Student: How does a minibinder grip a mostly helical surface that mixes charged and polar side chains with a few leucines, when water competes for every polar contact? The target is a GDSL-type esterase/lipase family protein from Clostridium.

The target sequence is: MNIVCIGDSLTKGYGVNPSKCWVSMLKDSLNMPMVNKGVIGDTSSGILSRFSRDVKKEETSKVIIMCGTNDALLNRNMKNVFKNINLMLSEATENGITPVILFPPKIVKDLAFERWDKKVDYDKSEELLNTLKSLLLDLSREKDIQFIDLSELMPAEPQYYSDGIHFNDLGNEFVFNILKDKLA

The starting binder is: QVRLEELDEALAALLQKFEDNDEAYDILLILYREARDNPAQRELYVRLGRGEIDFEEFERLIEEV

Predicted complex (target, then binder):
Amino acid sequence: MNIVCIGDSLTKGYGVNPSKCWVSMLKDSLNMPMVNKGVIGDTSSGILSRFSRDVKKEETSKVIIMCGTNDALLNRNMKNVFKNINLMLSEATENGITPVILFPPKIVKDLAFERWDKKVDYDKSEELLNTLKSLLLDLSREKDIQFIDLSELMPAEPQYYSDGIHFNDLGNEFVFNILKDKLA
Amino acid sequence: QVRLEELDEALAALLQKFEDNDEAYDILLILYREARDNPAQRELYVRLGRGEIDFEEFERLIEEV
């Protein structure tokens, strides 16, 4: 029985040794068959478009969905992001797969401006992510879906990020420790 | 015969193309699910994603299949 983690670069473990990715650390600690289906740069529509082939398998019992950061950085419409995620949740539940919403962490805005992309309006990205969070919280309560909020649980501190967006080794370890307790 | 991978690629392209059209966006998500089990709808969906037909023609043709 597999636990599939589907998402973007924050799930893939971009920029760290694979053994230091929080998904890999959970696999080792929980002695469970974690499967990493992160894809660098994916938006919610990209993730939706591969959801069936990456997630809907007989051996999948649970799916952990983390997306929205790239949508927000690209100034996408959060109503559409919400619709994409809502369809993913329906696809999972209709196939006997337990979904978990893993809401992405805050962006460390000054560091992202300095090290990732100077052209992005990070205040707007934050605003968009807050809008998405509100929509997904309501949905999670309505559908009784576990909601794990990294934007609240993960410190928005430079020491956990390589570029204000992506976790470094310490950031991945912090996420692992949060999720070790939440997914046990 | 249109494969499911081609349908998935069309979905990604179409959601980007119709990002600013709420009604089309909703229809495209609904019909994506139906097209997985309906080969004629799947073909129309992919043709729309490739730009071979526009959305008005797609709406007309999809009602017939």
């Amino acid at each position: 029985m597999n636990i599939v983690c589907i998402g973007d670069s924050l799930t893939k473990g971009y920029g760290v040794n694979p053994s230091k990715c929080w998904v890999s650390m959970l696999k080792d600690s929980l002695n469970m068959p974690m499967v990493n289906k992160g894809v660098i740069g994916d938006t919610s529509s990209g993730i939706l478009s591969r959801f069936s082939r990456d997630v809907k398998k007989e051996e999948t019992s649970k799916v952990i969905i983390m997306c929205g950061t790239n949508d927000a950085l690209l100034n996408r419409n959060m109503k559409n992001v919400f619709k994409n995620i809502n369809l993913m949740l329906s696809e999972a539940t209709e196939n006997g797969i337990t979904p978990v919403i893993l809401f992405p962490p805050k962006i460390v805005k000054d560091l992202a401006f300095e090290r990732w992309d100077k052209k992005v309006d990070y205040d707007k990205s934050e605003e968009l992510l807050n809008t998405l969070k509100s929509l997904l919280l309501d949905l999670s309560r309505e559908k009784d879906i576990q909601f794990i909020d990294l934007s609240e649980l993960m410190p928005a501190e430079p020491q956990y990020y390589s570029d204000g967006i992506h976790f470094n080794d310490l950031g991945n370890e912090f996420v692992f420790n949060i999720l070790k307790d939440k997914l046990a | 015969q249109v494969r499911l991978e081609e349908l998935d690629e069309a979905l990604a392209a179409l959601l980007q193309k119709f990002e600013d059209n709420d009604e089309a966006y909703d229809i495209l998500l609904i019909l994506y699910r139906e097209a997985r089990d309906n080969p004629a709808q799947r073909e129309l969906y992919v043709r729309l994603g490739r730009g071979e037909i526009d959305f008005e023609e797609f709406e007309r043709l999809i009602e017939e299949v």

Tutor: It must repay the cost of displacing water with complementary shape and charge. The structures and binding effects here all come from computation, with nothing measured. Each variant is built on, and compared with, the best design so far, the incumbent.

Student: What happens with leucine in place of Asp8 and phenylalanine in place of Leu29?

Tutor: The variant ranks far worse, with no reliable placement on the target. In the starting binder, Asp8 forms a salt bridge with the target's Arg53, and Leu29 rests against its Lys83 and Leu87. Lost charge or added bulk could be responsible.

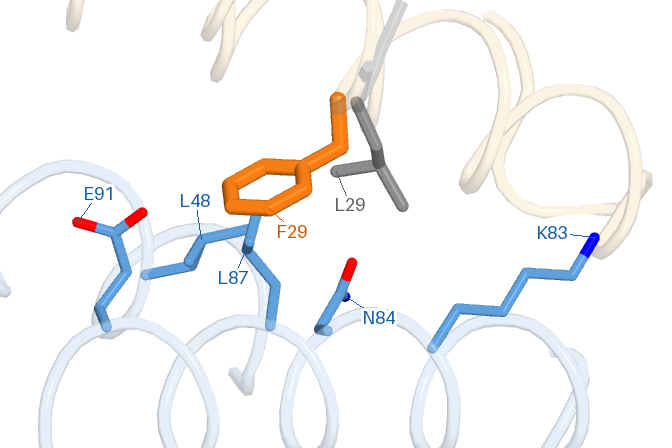
Phenylalanine in place of Leu29, overlaid on the earlier pose near Lys83 and Leu87, with the old side chain gray, the new orange and target residues blue. Here and below, any dashes link polar atoms that lie close in one sampled model; only those that persist from model to model count as bonds in the text.

Student: And methionine in place of Ala12, with serine in place of Glu19?

Tutor: That is predicted to impair binding, and the binder docks differently. Ala12 grazed the target's Ser49, while Glu19 paired with its Arg76. Now Met12 lies against the target's Tyr14, Ile40, Trp116 and His166, and Ser19 hydrogen-bonds to its Asp117.

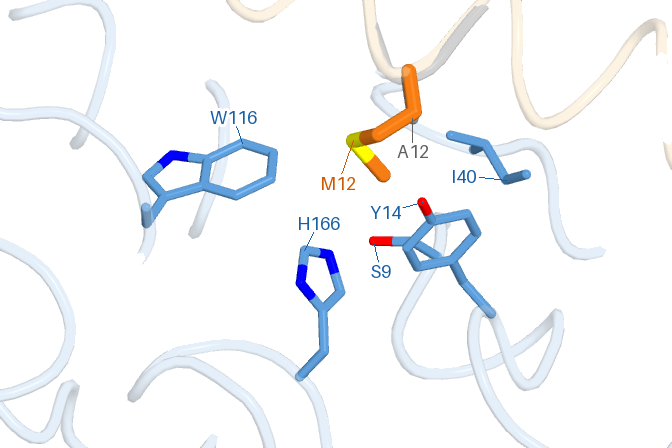
Methionine in place of Ala12 near the target's Tyr14 and Trp116, with the old binder overlaid on the new pose.

Student: What about serine in place of Arg3, glutamate in place of Ala13, threonine in place of Asp26 and alanine in place of Leu29?

Tutor: Together they are predicted to be very harmful, leaving the pose uncertain. Arg3 and Ala13 had no lasting target contacts, so suspicion falls on the second helix, where Asp26 paired with the target's Lys83 and Leu29 touched it. No single mutation can be blamed.

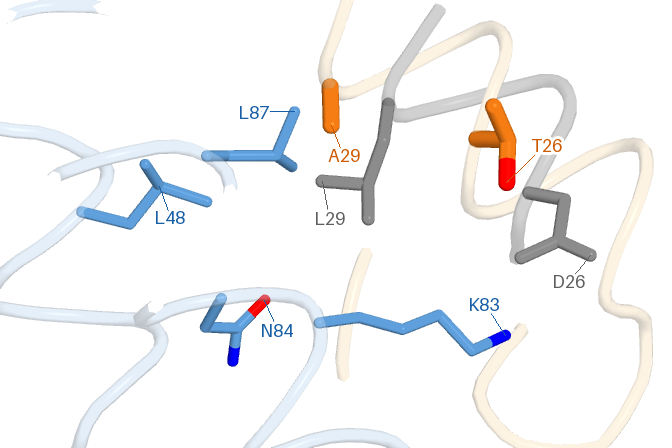
Alanine in place of Leu29 and threonine in place of Asp26, near the target's Lys83 and Leu87.

Student: Suppose we have only isoleucine in place of Leu29.

Tutor: It ranks much worse, without a dependable pose. Isoleucine is equally greasy but branches closer to the backbone, which may suit neither the helix nor the space beside the target's Lys83 and Leu87.

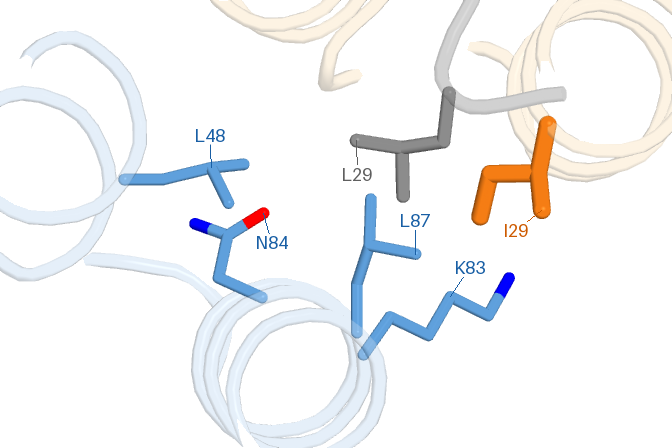
Isoleucine in place of Leu29, with the target's Leu48, Lys83 and Leu87.

Student: And tyrosine in place of Asp26?

Tutor: This is predicted to destabilize the complex severely, and no convincing arrangement emerges. A large neutral ring replaces the carboxylate facing the target's Lys83, suggesting that charge, size or both matter here.

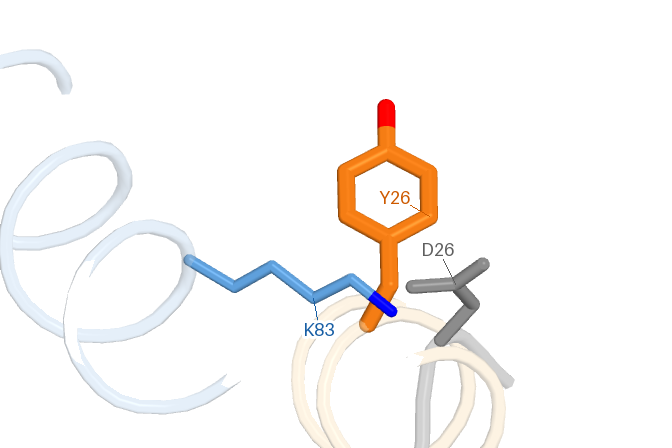
Tyrosine in place of Asp26, overlaid on the earlier pose beside the target's Lys83.

Student: How does aspartate in place of Gln16 fare?

Tutor: It is predicted to improve binding and becomes the incumbent. Gln16, on the first helix, only brushed the target's Arg76. Aspartate makes a salt bridge with it and a hydrogen bond to the target's Ser45, so matching that positive charge probably explains the gain.

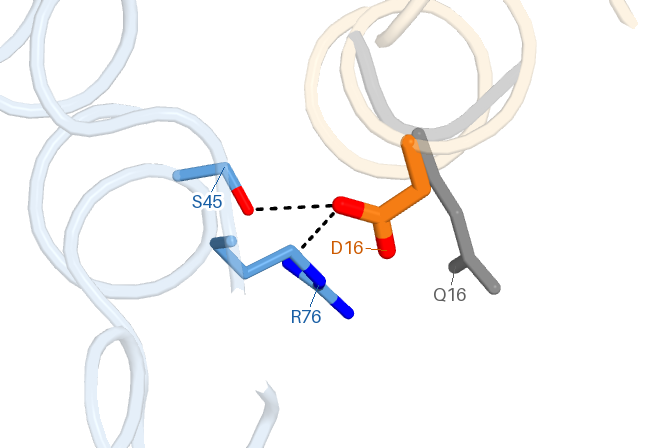
Aspartate in place of Gln16, with the target's Ser45 and Arg76.

Student: What about phenylalanine in place of Tyr25?

Tutor: That ranks worse. The ring still touches the target's Asn80 and now meets its Lys83, but without the hydroxyl, the hydrogen bond to its Asn84 disappears. The binder's Asp16 also releases Ser45. The hydroxyl seems to help position the helix.

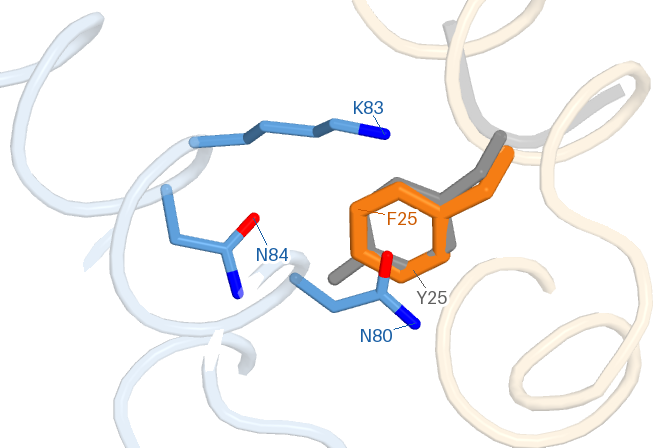
Phenylalanine in place of Tyr25, with the target's Asn80, Lys83 and Asn84.

Student: Take glutamate in place of Asp8, alanine in place of Leu29, glutamate in place of Ile30 and serine in place of Leu31.

Tutor: The set is predicted to be helpful, and all four carry forward. The longer Glu8 keeps the bridge to the target's Arg53 and also reaches its Arg50. Glu30 gains a salt bridge to the target's Lys83, Ala29 makes only light contact, and Ser31 stays out of the interface. The binder's Tyr32 settles against Ser49, though its Arg33 loses the target's Leu87 and the bridge to Glu91. Credit cannot be divided, but position 29 evidently can be small in this setting.

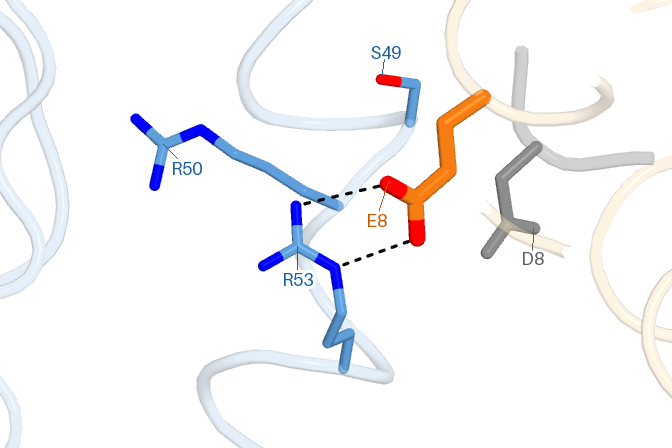
Glutamate in place of Asp8, with the target's Ser49, Arg50 and Arg53.

Student: And glutamate in place of Asp22?

Tutor: It is predicted to be harmless but no better, so the incumbent stays. The salt bridge to the target's Lys79 goes, while the binder's Glu19 gains a hydrogen bond to Asn80, perhaps compensating.

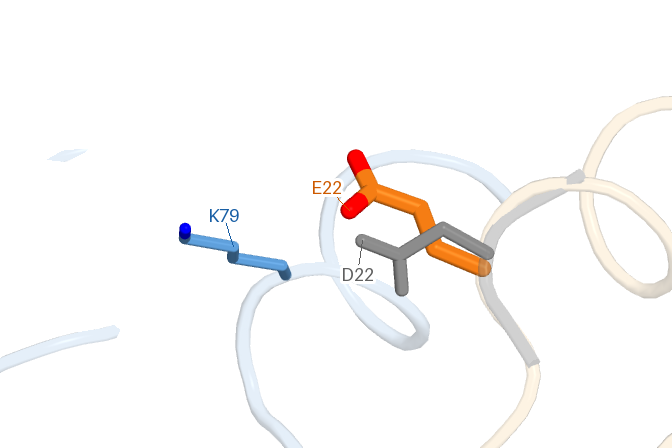
Glutamate in place of Asp22, with the target's Lys79.

Student: What about glutamine in place of both Glu8 and Glu19?

Tutor: Binding is predicted to be greatly impaired. The amides hydrogen-bond to the target's Arg53 and Asn80, but the salt bridges to its Arg53 and Arg76 vanish, and the binder's Leu11 leaves Leu48. Similar shape apparently cannot replace charge at one or both positions.

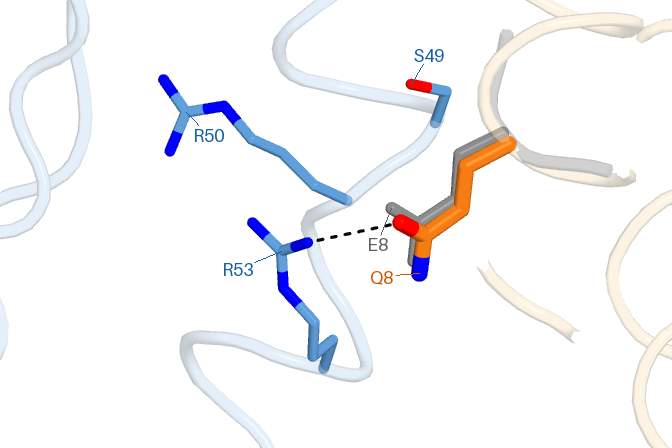
Glutamine in place of Glu8, with the target's Ser49, Arg50 and Arg53.

Student: Then valine in place of Ala12, with aspartate in place of Glu19?

Tutor: This pair is predicted to stabilize the complex and is kept. Val12, like alanine, only skims the target's Ser45, Gly46 and Ser49. Asp19, in the loop between the helices, gives up the salt bridge to the target's Arg76 but adds hydrogen bonds to its Asn77 and Asn80. The shorter side chain may fit more snugly, although valine could contribute.

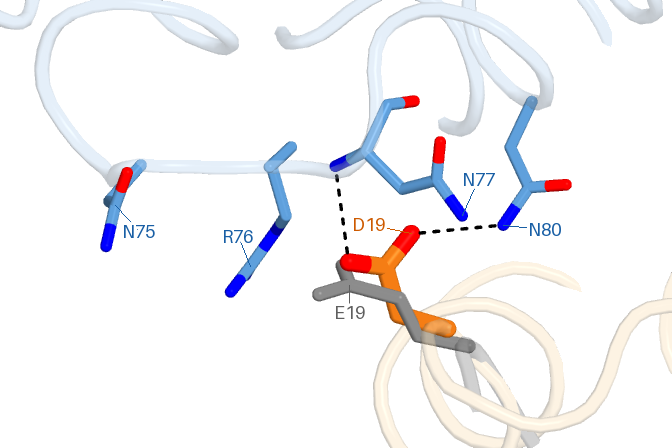
Aspartate in place of Glu19, with the target's Arg76, Asn77 and Asn80.

Student: What of arginine in place of Tyr25 and glutamate in place of Arg33?

Tutor: The variant ranks far worse, and its position is unresolved. It removes the ring lying against the target's Asn80 and Asn84, and reverses the charge that paired with its Glu94. Either could do the damage.

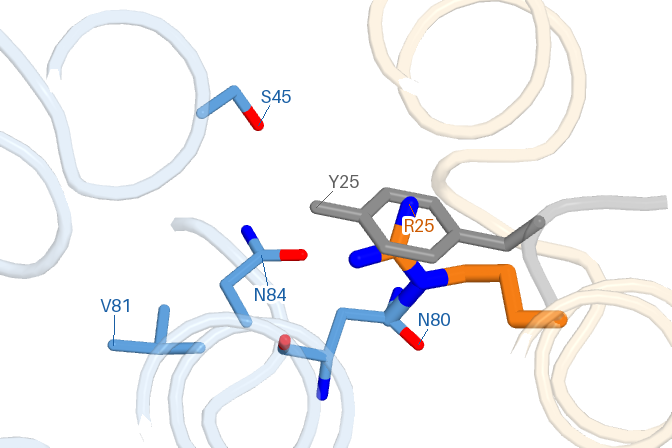
Arginine in place of Tyr25, with the target's Asn80 and Asn84.

Student: And methionine in place of Glu8, with tryptophan in place of Arg33?

Tutor: They are predicted to be harmful. Met8 still touches the target's Ser49 and Arg50, and Trp33 covers its Leu48, Leu87 and Glu91. However, the salt bridges to Arg53 and Glu94 are gone, and the binder's Leu11 loses Leu48. The new hydrophobic contact seems insufficient repayment.

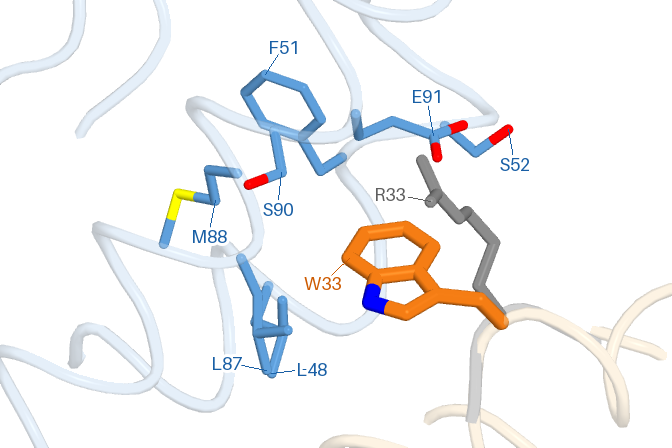
Tryptophan in place of Arg33, with the target's Leu48, Leu87 and Glu91.

Student: How about glycine in place of Ala29 and alanine in place of Tyr32?

Tutor: That ranks worse. Tyr32 lay against the target's Ser49 and hydrogen-bonded to its backbone, and alanine does neither. Gly29 retains just a faint contact with the target's Leu87, and glycine may also loosen the helix.

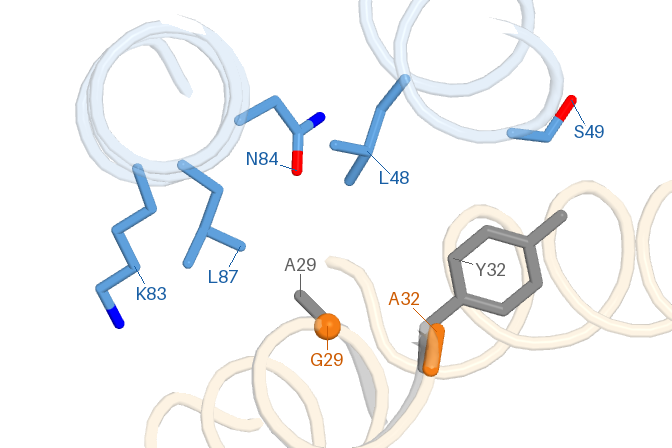
Glycine in place of Ala29 and alanine in place of Tyr32, with the target's Ser49 and Leu87.

Student: What does glutamate in place of Leu15 do?

Tutor: It is predicted to destabilize the complex sharply. Leucine sat against the target's Ser45. Glutamate adds hydrogen bonds to Ser45 and Asn84 but approaches the target's negative Asp71, while the binder's Asp19 loses its bonds to Asn80. Burying charge here is probably costly.

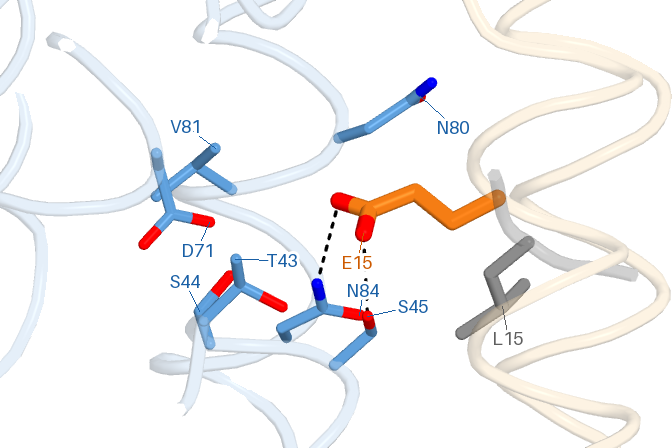
Glutamate in place of Leu15, with the target's Ser45, Asp71 and Asn84.

Student: And arginine in place of Leu15?

Tutor: This is predicted to be very harmful too, with no trustworthy pose. Since both charges fare badly, repulsion from the target's Asp71 cannot be the whole explanation. The space beside Ser45 seems to suit an uncharged side chain.

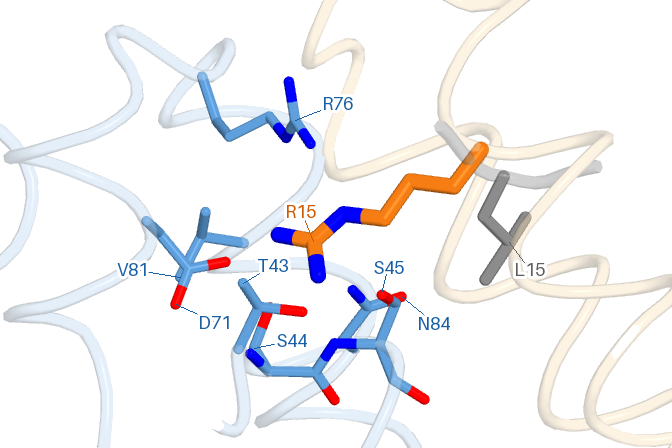
Arginine in place of Leu15, overlaid on the earlier pose near the target's Ser45, Asp71 and Arg76.

Student: Which design is best overall?

Tutor: The incumbent carrying Glu8, Val12, Asp16, Asp19, Ala29, Glu30 and Ser31 ranks far better than the start, with a confidently modelled interface.

Its sequence is: QVRLEELEEALVALLDKFDDNDEAYDILAESYREARDNPAQRELYVRLGRGEIDFEEFERLIEEV

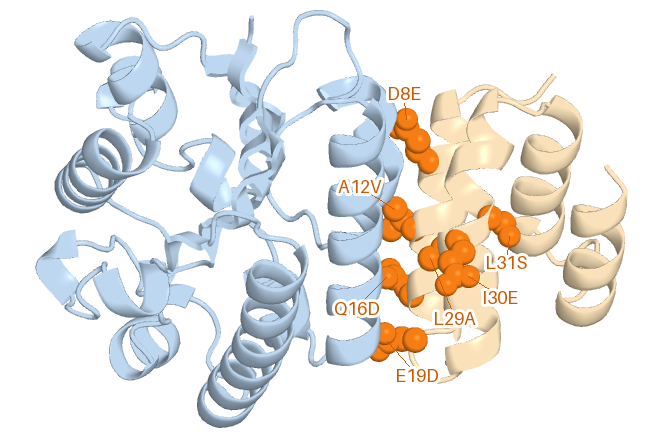
The final complex, with the target pale blue, the binder pale orange and the changed side chains as orange spheres.

Student: So what does this target want from a binder?

Tutor: The predictions favor acids facing its basic residues: binder position 8 for Arg53, 16 for Arg76, and 26 and 30 for Lys83. The acid at 22 is more forgiving. They also favor a short aspartate at 19 by the target's Asn77 and Asn80, and arginine at 33 for its Glu94, though several of these preferences rest on combined mutations.

Among those charges, the binder's Leu11 and Leu15 provide nonpolar contact, while Tyr25 and Tyr32 combine packing with hydrogen bonds to the target's Asn84 and Ser49. The predictions argue against charge at 15, dropping the hydroxyl at 25, tyrosine at 26, isoleucine at 29, and trading the salt bridges at 8 and 33 for hydrophobic bulk.